# Designing a nanobody against an ascorbate-specific PTS system EIIA component

The target is the ascorbate-specific PTS system EIIA component from Lachnospiraceae.

Target sequence: MICTRVIEEVKDYQSAIKMTCDILEEKGAVNHTYYQAILDNIEKYGGYFYLGKGICMPHAKTEDGAIKSGMCVLMVKNKVRFFNNQVRVFITIAAKGEMEHFKNLHRIANFCNDEEKMKRLEEIKDEKELLELIGE

Starting nanobody, numbered sequentially along the chain: EVQLVESGGGVVQPGRSLRLSCAASGFEISLFYMHWVRQAPGKGLEWIGNIRLVGYINYNPSLKSLVTISRDDSTNTLYLQMNSLRAEDTAIYYCARVGPFDYELKYWGKGTLVTVSS

Folding the sequences together gives this model.
Amino acid sequence: MICTRVIEEVKDYQSAIKMTCDILEEKGAVNHTYYQAILDNIEKYGGYFYLGKGICMPHAKTEDGAIKSGMCVLMVKNKVRFFNNQVRVFITIAAKGEMEHFKNLHRIANFCNDEEKMKRLEEIKDEKELLELIGE
Amino acid sequence: EVQLVESGGGVVQPGRSLRLSCAASGFEISLFYMHWVRQAPGKGLEWIGNIRLVGYINYNPSLKSLVTISRDDSTNTLYLQMNSLRAEDTAIYYCARVGPFDYELKYWGKGTLVTVSS
Repeated sequence: MICTRVIEEVKDYQSAIKMTCDILEEKGAVNHTYYQAILDNIEKYGGYFYLGKGICMPHAKTEDGAIKSGMCVLMVKNKVRFFNNQVRVFITIAAKGEMEHFKNLHRIANFCNDEEKMKRLEEIKDEKELLELIGE
Repeated sequence: EVQLVESGGGVVQPGRSLRLSCAASGFEISLFYMHWVRQAPGKGLEWIGNIRLVGYINYNPSLKSLVTISRDDSTNTLYLQMNSLRAEDTAIYYCARVGPFDYELKYWGKGTLVTVSS
């Protein structure tokens, strides 16, 4: 399942990730421990899920609270600092296992490597437009 | 089965360039963070840099001017270009892949030896 949100601003990257985890929890994709597991990974590994182009992909291990496959795409129009980077898109993912995880990675890689979609991303106005763009 | 096979090592003179290859099988190299790491004789592991899912590259600041990491997705091969080689660059060079859900280096090649000697 894919959920999208578009907001103007958020306090910090932790708040952005929290919002995406709360949405995934509401949809039954993760439990309440998943957010903290992502934060623990950031403390251990640093900015490891920054992909470039203002996009990052928060995630944790399946055993750290992933219940079913899900993706929450949050666009923050006023970019958020994440280590030495400015992030506008948080793509938080959860997966039941390696197969579903690789499917998420394929979708995200195809999206990030599509120059036309990256240009259209700058013009997204609402959650419906973002969902259509991600789903293409 | 995940496999990584480094090649391109050998004996080279100081000041020369060398390109190392890492042939990957059992996974798509473009979907993972791939790393180059080296170990000089009697020393610990030294991280060289990585290339990420969408081609974003980070280097060890001390090596940034001397190395270039690249990736050929069509041949599933990772490369390390090394320039202006010095004796202290003598090492076994490894490519490594992170785990499927974390960023620990879990899959390693056997390495390729580079000896910089006149």

Every structure and binding effect here is a computed estimate, plausible but never measured.

## 1. V54I

What happens when the binder's Val54, in CDR2, grows by one carbon to isoleucine?

Prediction: The mutant scores above the starting design and becomes the reference on which changes are built and judged. Ile54 keeps valine's contacts with target Leu51 and Cys112 and also reaches Lys53, probably filling spare room.

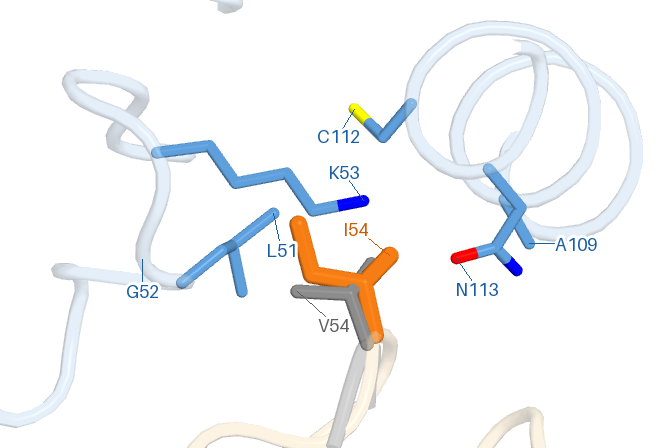
V54I beside target Leu51, Lys53 and Cys112, with the old side chain gray, the new one orange and target residues blue. Only one of the repeated predictions is pictured each time, with dashes for its possible hydrogen bonds; some don't hold up in repeat predictions, and the text doesn't count them.

## 2. I54M

How does a longer, unbranched methionine fare at the same position?

Prediction: It scores far below the reference, so Ile54 stays. Methionine adds contacts with target Gly52 and Ile55, but binder Glu28 loses its hydrogen bond to target His106, and binder Tyr56 leaves target Leu51. Accommodating the longer chain may disturb the rest of the interface.

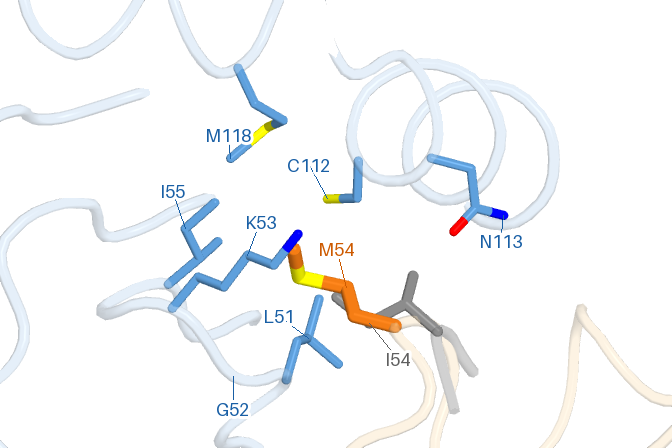
I54M with target Leu51, Gly52, Lys53, Ile55 and Cys112.

## 3. L31F

What if the binder's Leu31, in CDR1, becomes an aromatic phenylalanine?

Prediction: The mutant underperforms in silico. Leucine rests against target Leu105 and His106, whereas the ring trades Leu105 for Ala109. Binder Glu28 also loses its hydrogen bond to target His106, suggesting that the ring fits this helix less well.

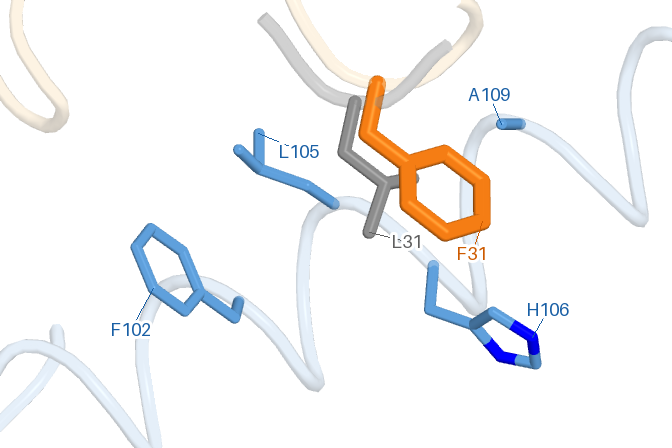
L31F with target Leu105, His106 and Ala109.

## 4. Y56R

What does arginine do in place of the binder's Tyr56, in CDR2?

Prediction: The change is predicted to be severely damaging. Tyrosine lies against target Tyr50, Leu51 and Gly52, a loop surface that may suit a flat ring better than a flexible, charged chain. The mutant cannot be placed reliably, so its contacts are unknown.

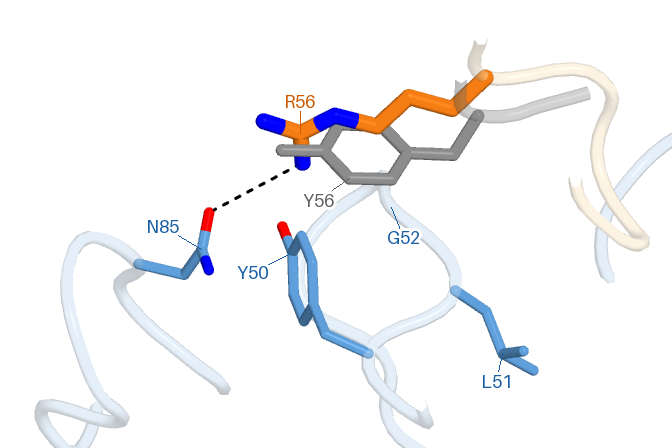
Y56R with target Tyr50, Leu51 and Gly52.

## 5. R52N

Suppose the binder's Arg52, in CDR2, shrinks to an uncharged asparagine: what follows?

Prediction: The effect is predicted to be neutral, and the reference keeps Arg52. Arginine hydrogen-bonds to the backbone of target Gly47 and Tyr50 and touches Tyr48. Asparagine instead contacts target Leu51 and bonds to its backbone, while binder Ile54 picks up target Gly52. One way of holding the loop apparently substitutes for another.

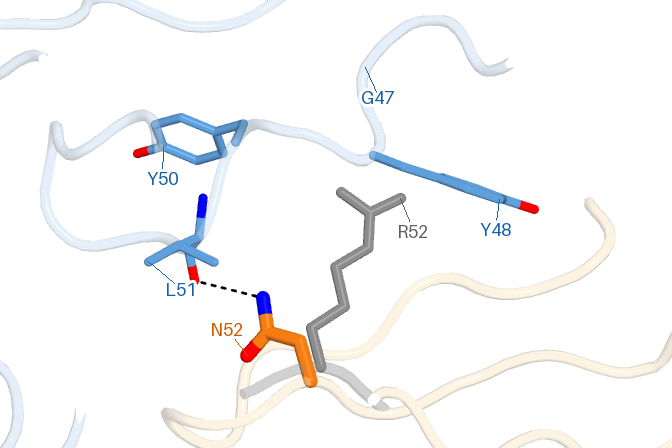
R52N with target Gly47, Tyr48, Tyr50 and Leu51.

## 6. L53I

How does the binder's Leu53, in CDR2, compare with its isomer isoleucine?

Prediction: The swap is predicted to be harmless but no improvement, so Leu53 stays. Both touch target Leu51. Isoleucine adds target Met57, and binder Ile54 gains target Gly52, showing that extra contacts need not improve a design.

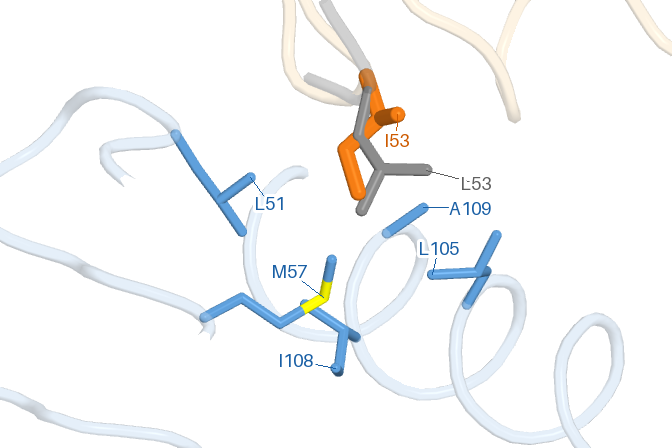
L53I with target Leu51 and Met57.

## 7. R52L

What comes of putting a hydrophobic leucine at binder position 52?

Prediction: This mutant scores far below the reference, with no dependable model of the complex. Unlike arginine and asparagine, leucine has no side-chain group that can hydrogen-bond to the target backbone, which is the likely reason.

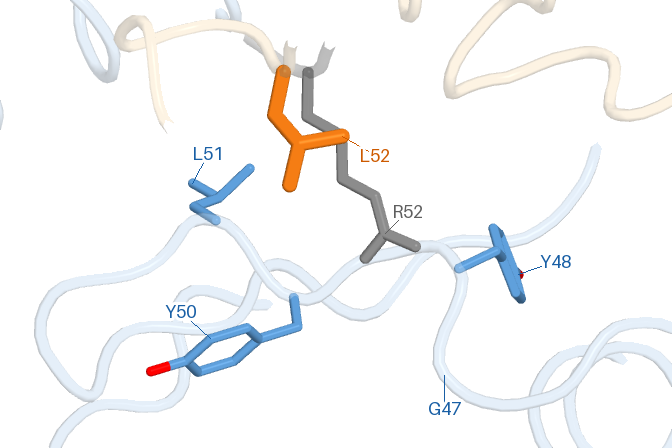
R52L with target Gly47, Tyr48 and Tyr50.

## 8. L31R

How does the design respond to arginine in place of binder Leu31?

Prediction: The change is predicted to be strongly deleterious. The binder's placement becomes uncertain, but a long, charged chain plausibly makes a poor substitute for leucine's nonpolar contact with target Leu105 and His106.

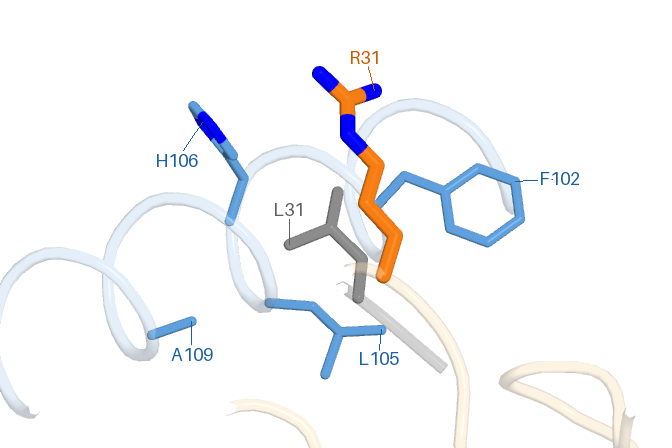
L31R with target Phe102, Leu105 and His106.

## 9. P100Q

What if the binder's rigid Pro100, in CDR3, becomes glutamine?

Prediction: The mutant scores below the reference. Proline contacts target Glu98, and its backbone hydrogen-bonds to target His101. Glutamine touches target Glu98, His101 and Phe102 without that bond, and binder Leu53 gains target Met57. The contacts give no clear cause, though confining a flexible, polar chain may be costly.

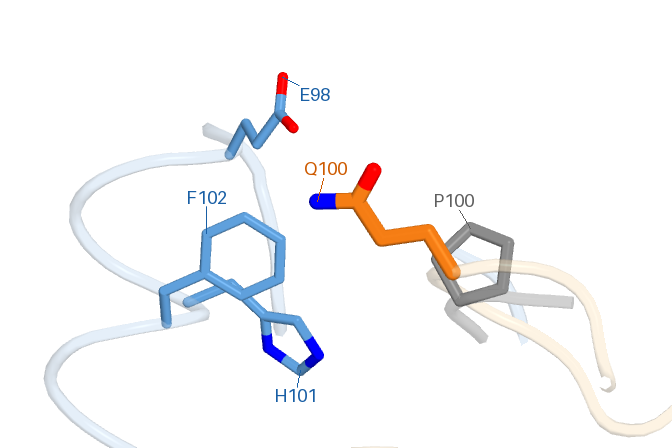
P100Q with target Glu98, His101 and Phe102.

## 10. E104F

What is the effect of replacing the binder's Glu104, in CDR3, with phenylalanine?

Prediction: It is predicted to be harmful. Glutamate forms a salt bridge with target Lys44 and both touches and hydrogen-bonds to target Tyr45. The ring contacts target Tyr45 and Lys61, which apparently does not repay the lost polar interactions.

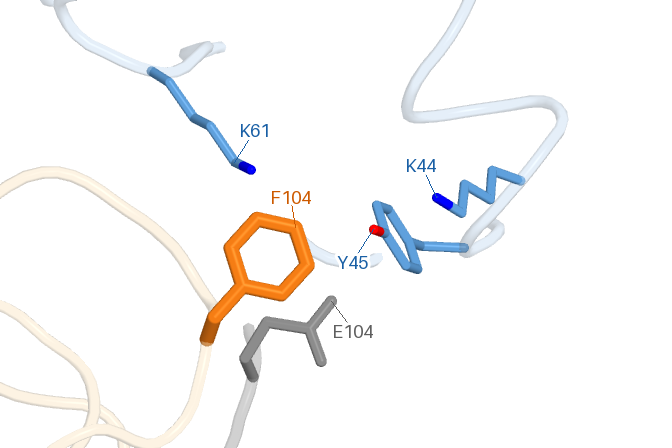
E104F with target Lys44, Tyr45 and Lys61.

## 11. L53W

How does tryptophan, with its broad aromatic surface, fare in place of binder Leu53?

Prediction: It underperforms badly in silico, and no trustworthy binding arrangement emerges. Since leucine and isoleucine both fit against target Leu51, the double ring is probably too bulky for the space.

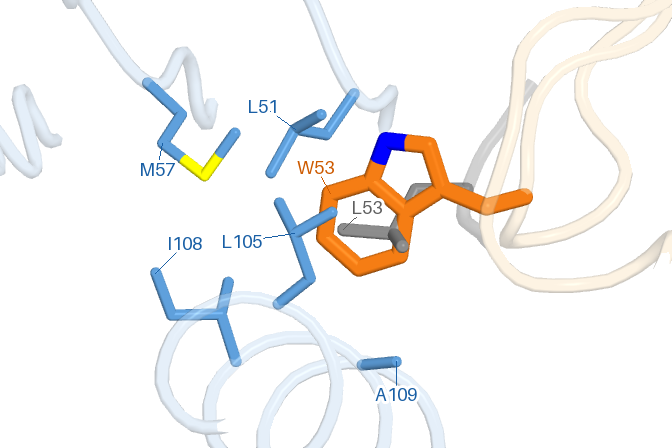
L53W with target Leu51, Met57, Leu105 and Ala109.

## 12. E104H

What about histidine, a polar ring, at binder position 104?

Prediction: The change is predicted to be deleterious. Histidine preserves the contact and hydrogen bond with target Tyr45 but lacks the salt bridge to target Lys44. That points to glutamate's negative charge as the missing ingredient.

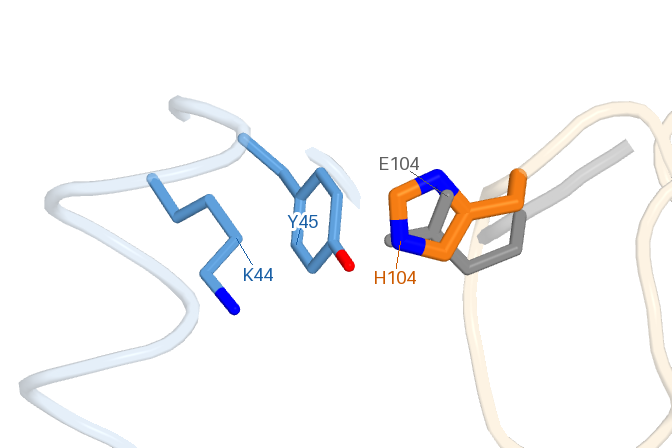
E104H with target Lys44 and Tyr45.

## 13. I54F

What happens when binder Ile54 becomes phenylalanine?

Prediction: The mutant scores far below the reference, and its contacts cannot be modelled reliably. The space by target Leu51, Lys53 and Cys112 seems to favor compact, branched side chains over methionine's length or phenylalanine's width.

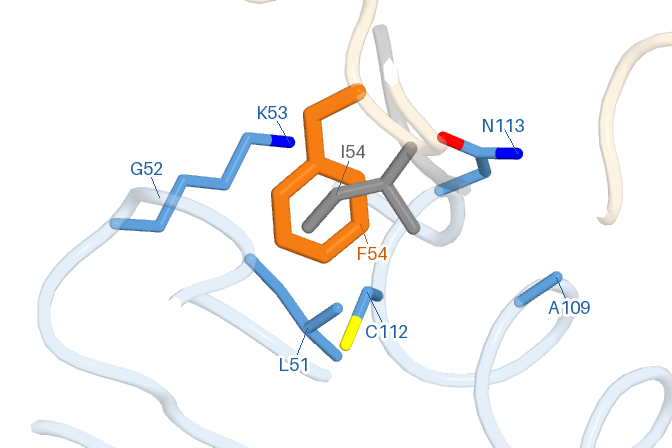
I54F with target Leu51, Lys53 and Cys112.

## 14. E104L

How does leucine, similar in size but nonpolar, compare with binder Glu104?

Prediction: Leucine underperforms in silico. It still leans on target Tyr45 but makes neither the hydrogen bond nor the salt bridge. As with phenylalanine and histidine, losing the charge pairing with target Lys44 is the probable cost.

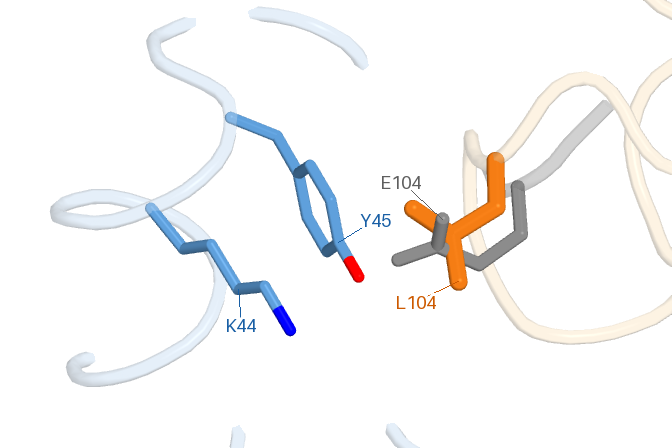
E104L with target Lys44 and Tyr45.

## 15. P100V

What does valine do in place of binder Pro100?

Prediction: The change is predicted to be beneficial and joins V54I in the new reference. Valine keeps the contact with target Glu98 and adds Phe102, although the backbone hydrogen bond to target His101 disappears. Glutamine also reaches target Phe102, so the advantage may lie in doing so with a compact, nonpolar group.

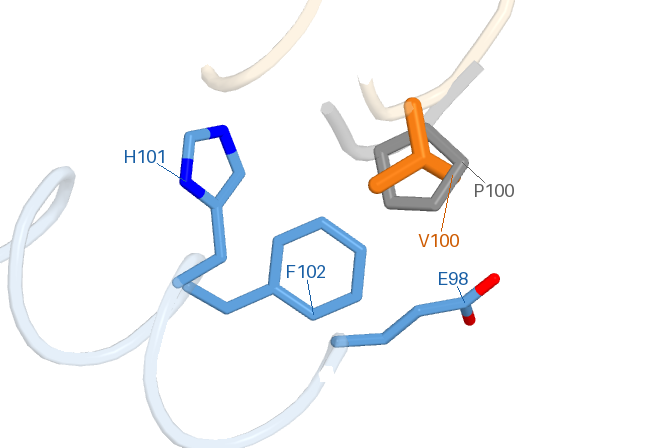
P100V with target Glu98, His101 and Phe102.

## 16. Y103G

What if the binder's Tyr103, in CDR3, becomes glycine?

Prediction: The mutant scores below the reference. Tyrosine nestles against target Tyr45, Tyr48 and His59 and hydrogen-bonds to that histidine, whereas glycine only grazes the tyrosines. Elsewhere, binder Arg52 and Ile54 lose contacts while Tyr33 and Val100 gain some, suggesting that the ring also helps seat the binder.

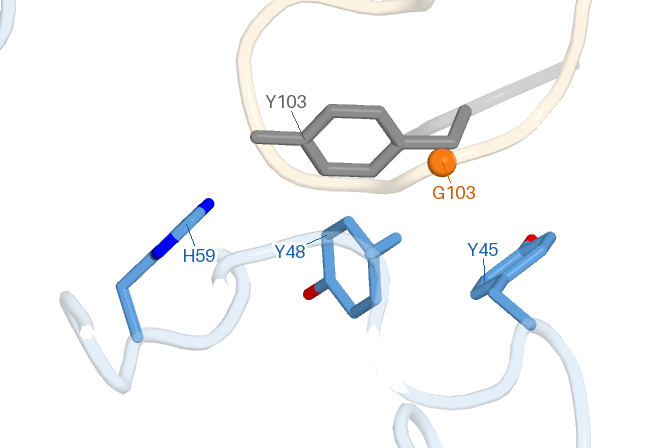
Y103G with target Tyr45, Tyr48 and His59.

## 17. D102Y

What follows from exchanging the binder's Asp102, in CDR3, for tyrosine?

Prediction: The exchange is predicted to be very harmful. Aspartate touches target Tyr45, while tyrosine reaches target Leu51, Met57, His59 and Leu105, and its backbone bonds to His59. Contacts also form elsewhere, but binder Glu28, Leu31 and Arg52 lose interactions with target His106, Leu105 and Tyr48, respectively. The ring seems to push the binder into a less favorable position.

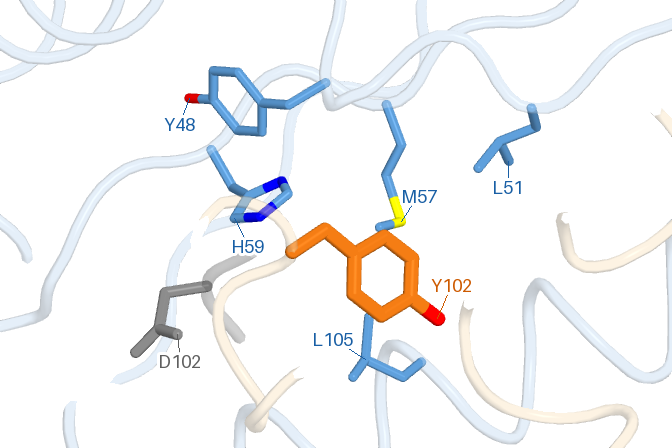
D102Y with target Leu51, Met57, His59 and Leu105, the old binder overlaid on the new pose.

## 18. Y33R

How does arginine fare in place of the binder's Tyr33, in CDR1?

Prediction: The mutant outperforms the reference in silico and replaces it. Tyrosine lies against target Tyr48 and hydrogen-bonds to its backbone. Arginine merely brushes that residue, and binder Arg52 loses contact with it too, so the contacts do not explain the gain.

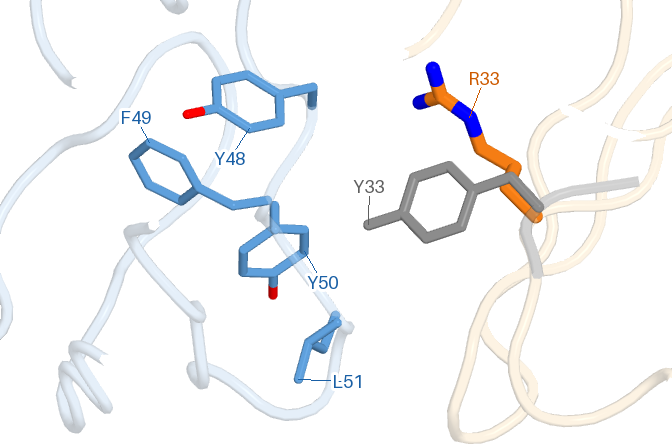
Y33R with target Tyr48, Phe49, Tyr50 and Leu51.

## What this target wants from a binder

The best design carries V54I, P100V and Y33R. It scores far above the start and has a confidently predicted interface.

Final sequence: EVQLVESGGGVVQPGRSLRLSCAASGFEISLFRMHWVRQAPGKGLEWIGNIRLIGYINYNPSLKSLVTISRDDSTNTLYLQMNSLRAEDTAIYYCARVGVFDYELKYWGKGTLVTVSS

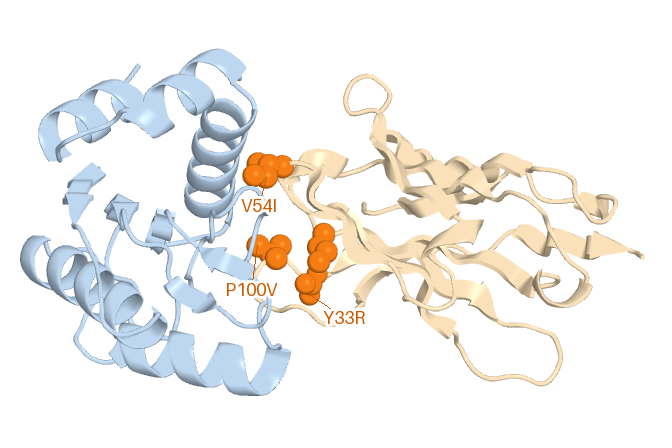
The final complex, with the target pale blue, the binder pale orange and side chains that differ from the start as orange spheres.

In CDR2, the predictions favor a hydrogen-bonding side chain at position 52, arginine or asparagine, to hold the backbone of the target loop from Gly47 to Leu51. They also favor medium-sized, branched hydrophobic residues against target Leu51, namely leucine or isoleucine at 53 and isoleucine at 54, with tyrosine at 56 covering the loop.

Along the target helix, the modelled interface rests on binder Leu31, Phe32 and Val100 around target Phe102, with binder Glu28 bonding to target His106 and binder Phe101 meeting target Lys61 and His101. Of these, only positions 31 and 100 are varied, and both favor modest aliphatic side chains.

Elsewhere in the binder, the predictions prefer Tyr103 against target Tyr45, Tyr48 and His59, and arginine over tyrosine at 33 for unclear reasons. Glu104 is preferred to every replacement tried, although its salt bridge is not among the final design's contacts.

The predictions disfavor large rings at binder positions 31, 53, 54 and 102, methionine at 54, arginine at 31 or 56, leucine at 52, glutamine at 100 and glycine at 103. Overall, they favor side chains that fit the available space over those that simply touch more of the target.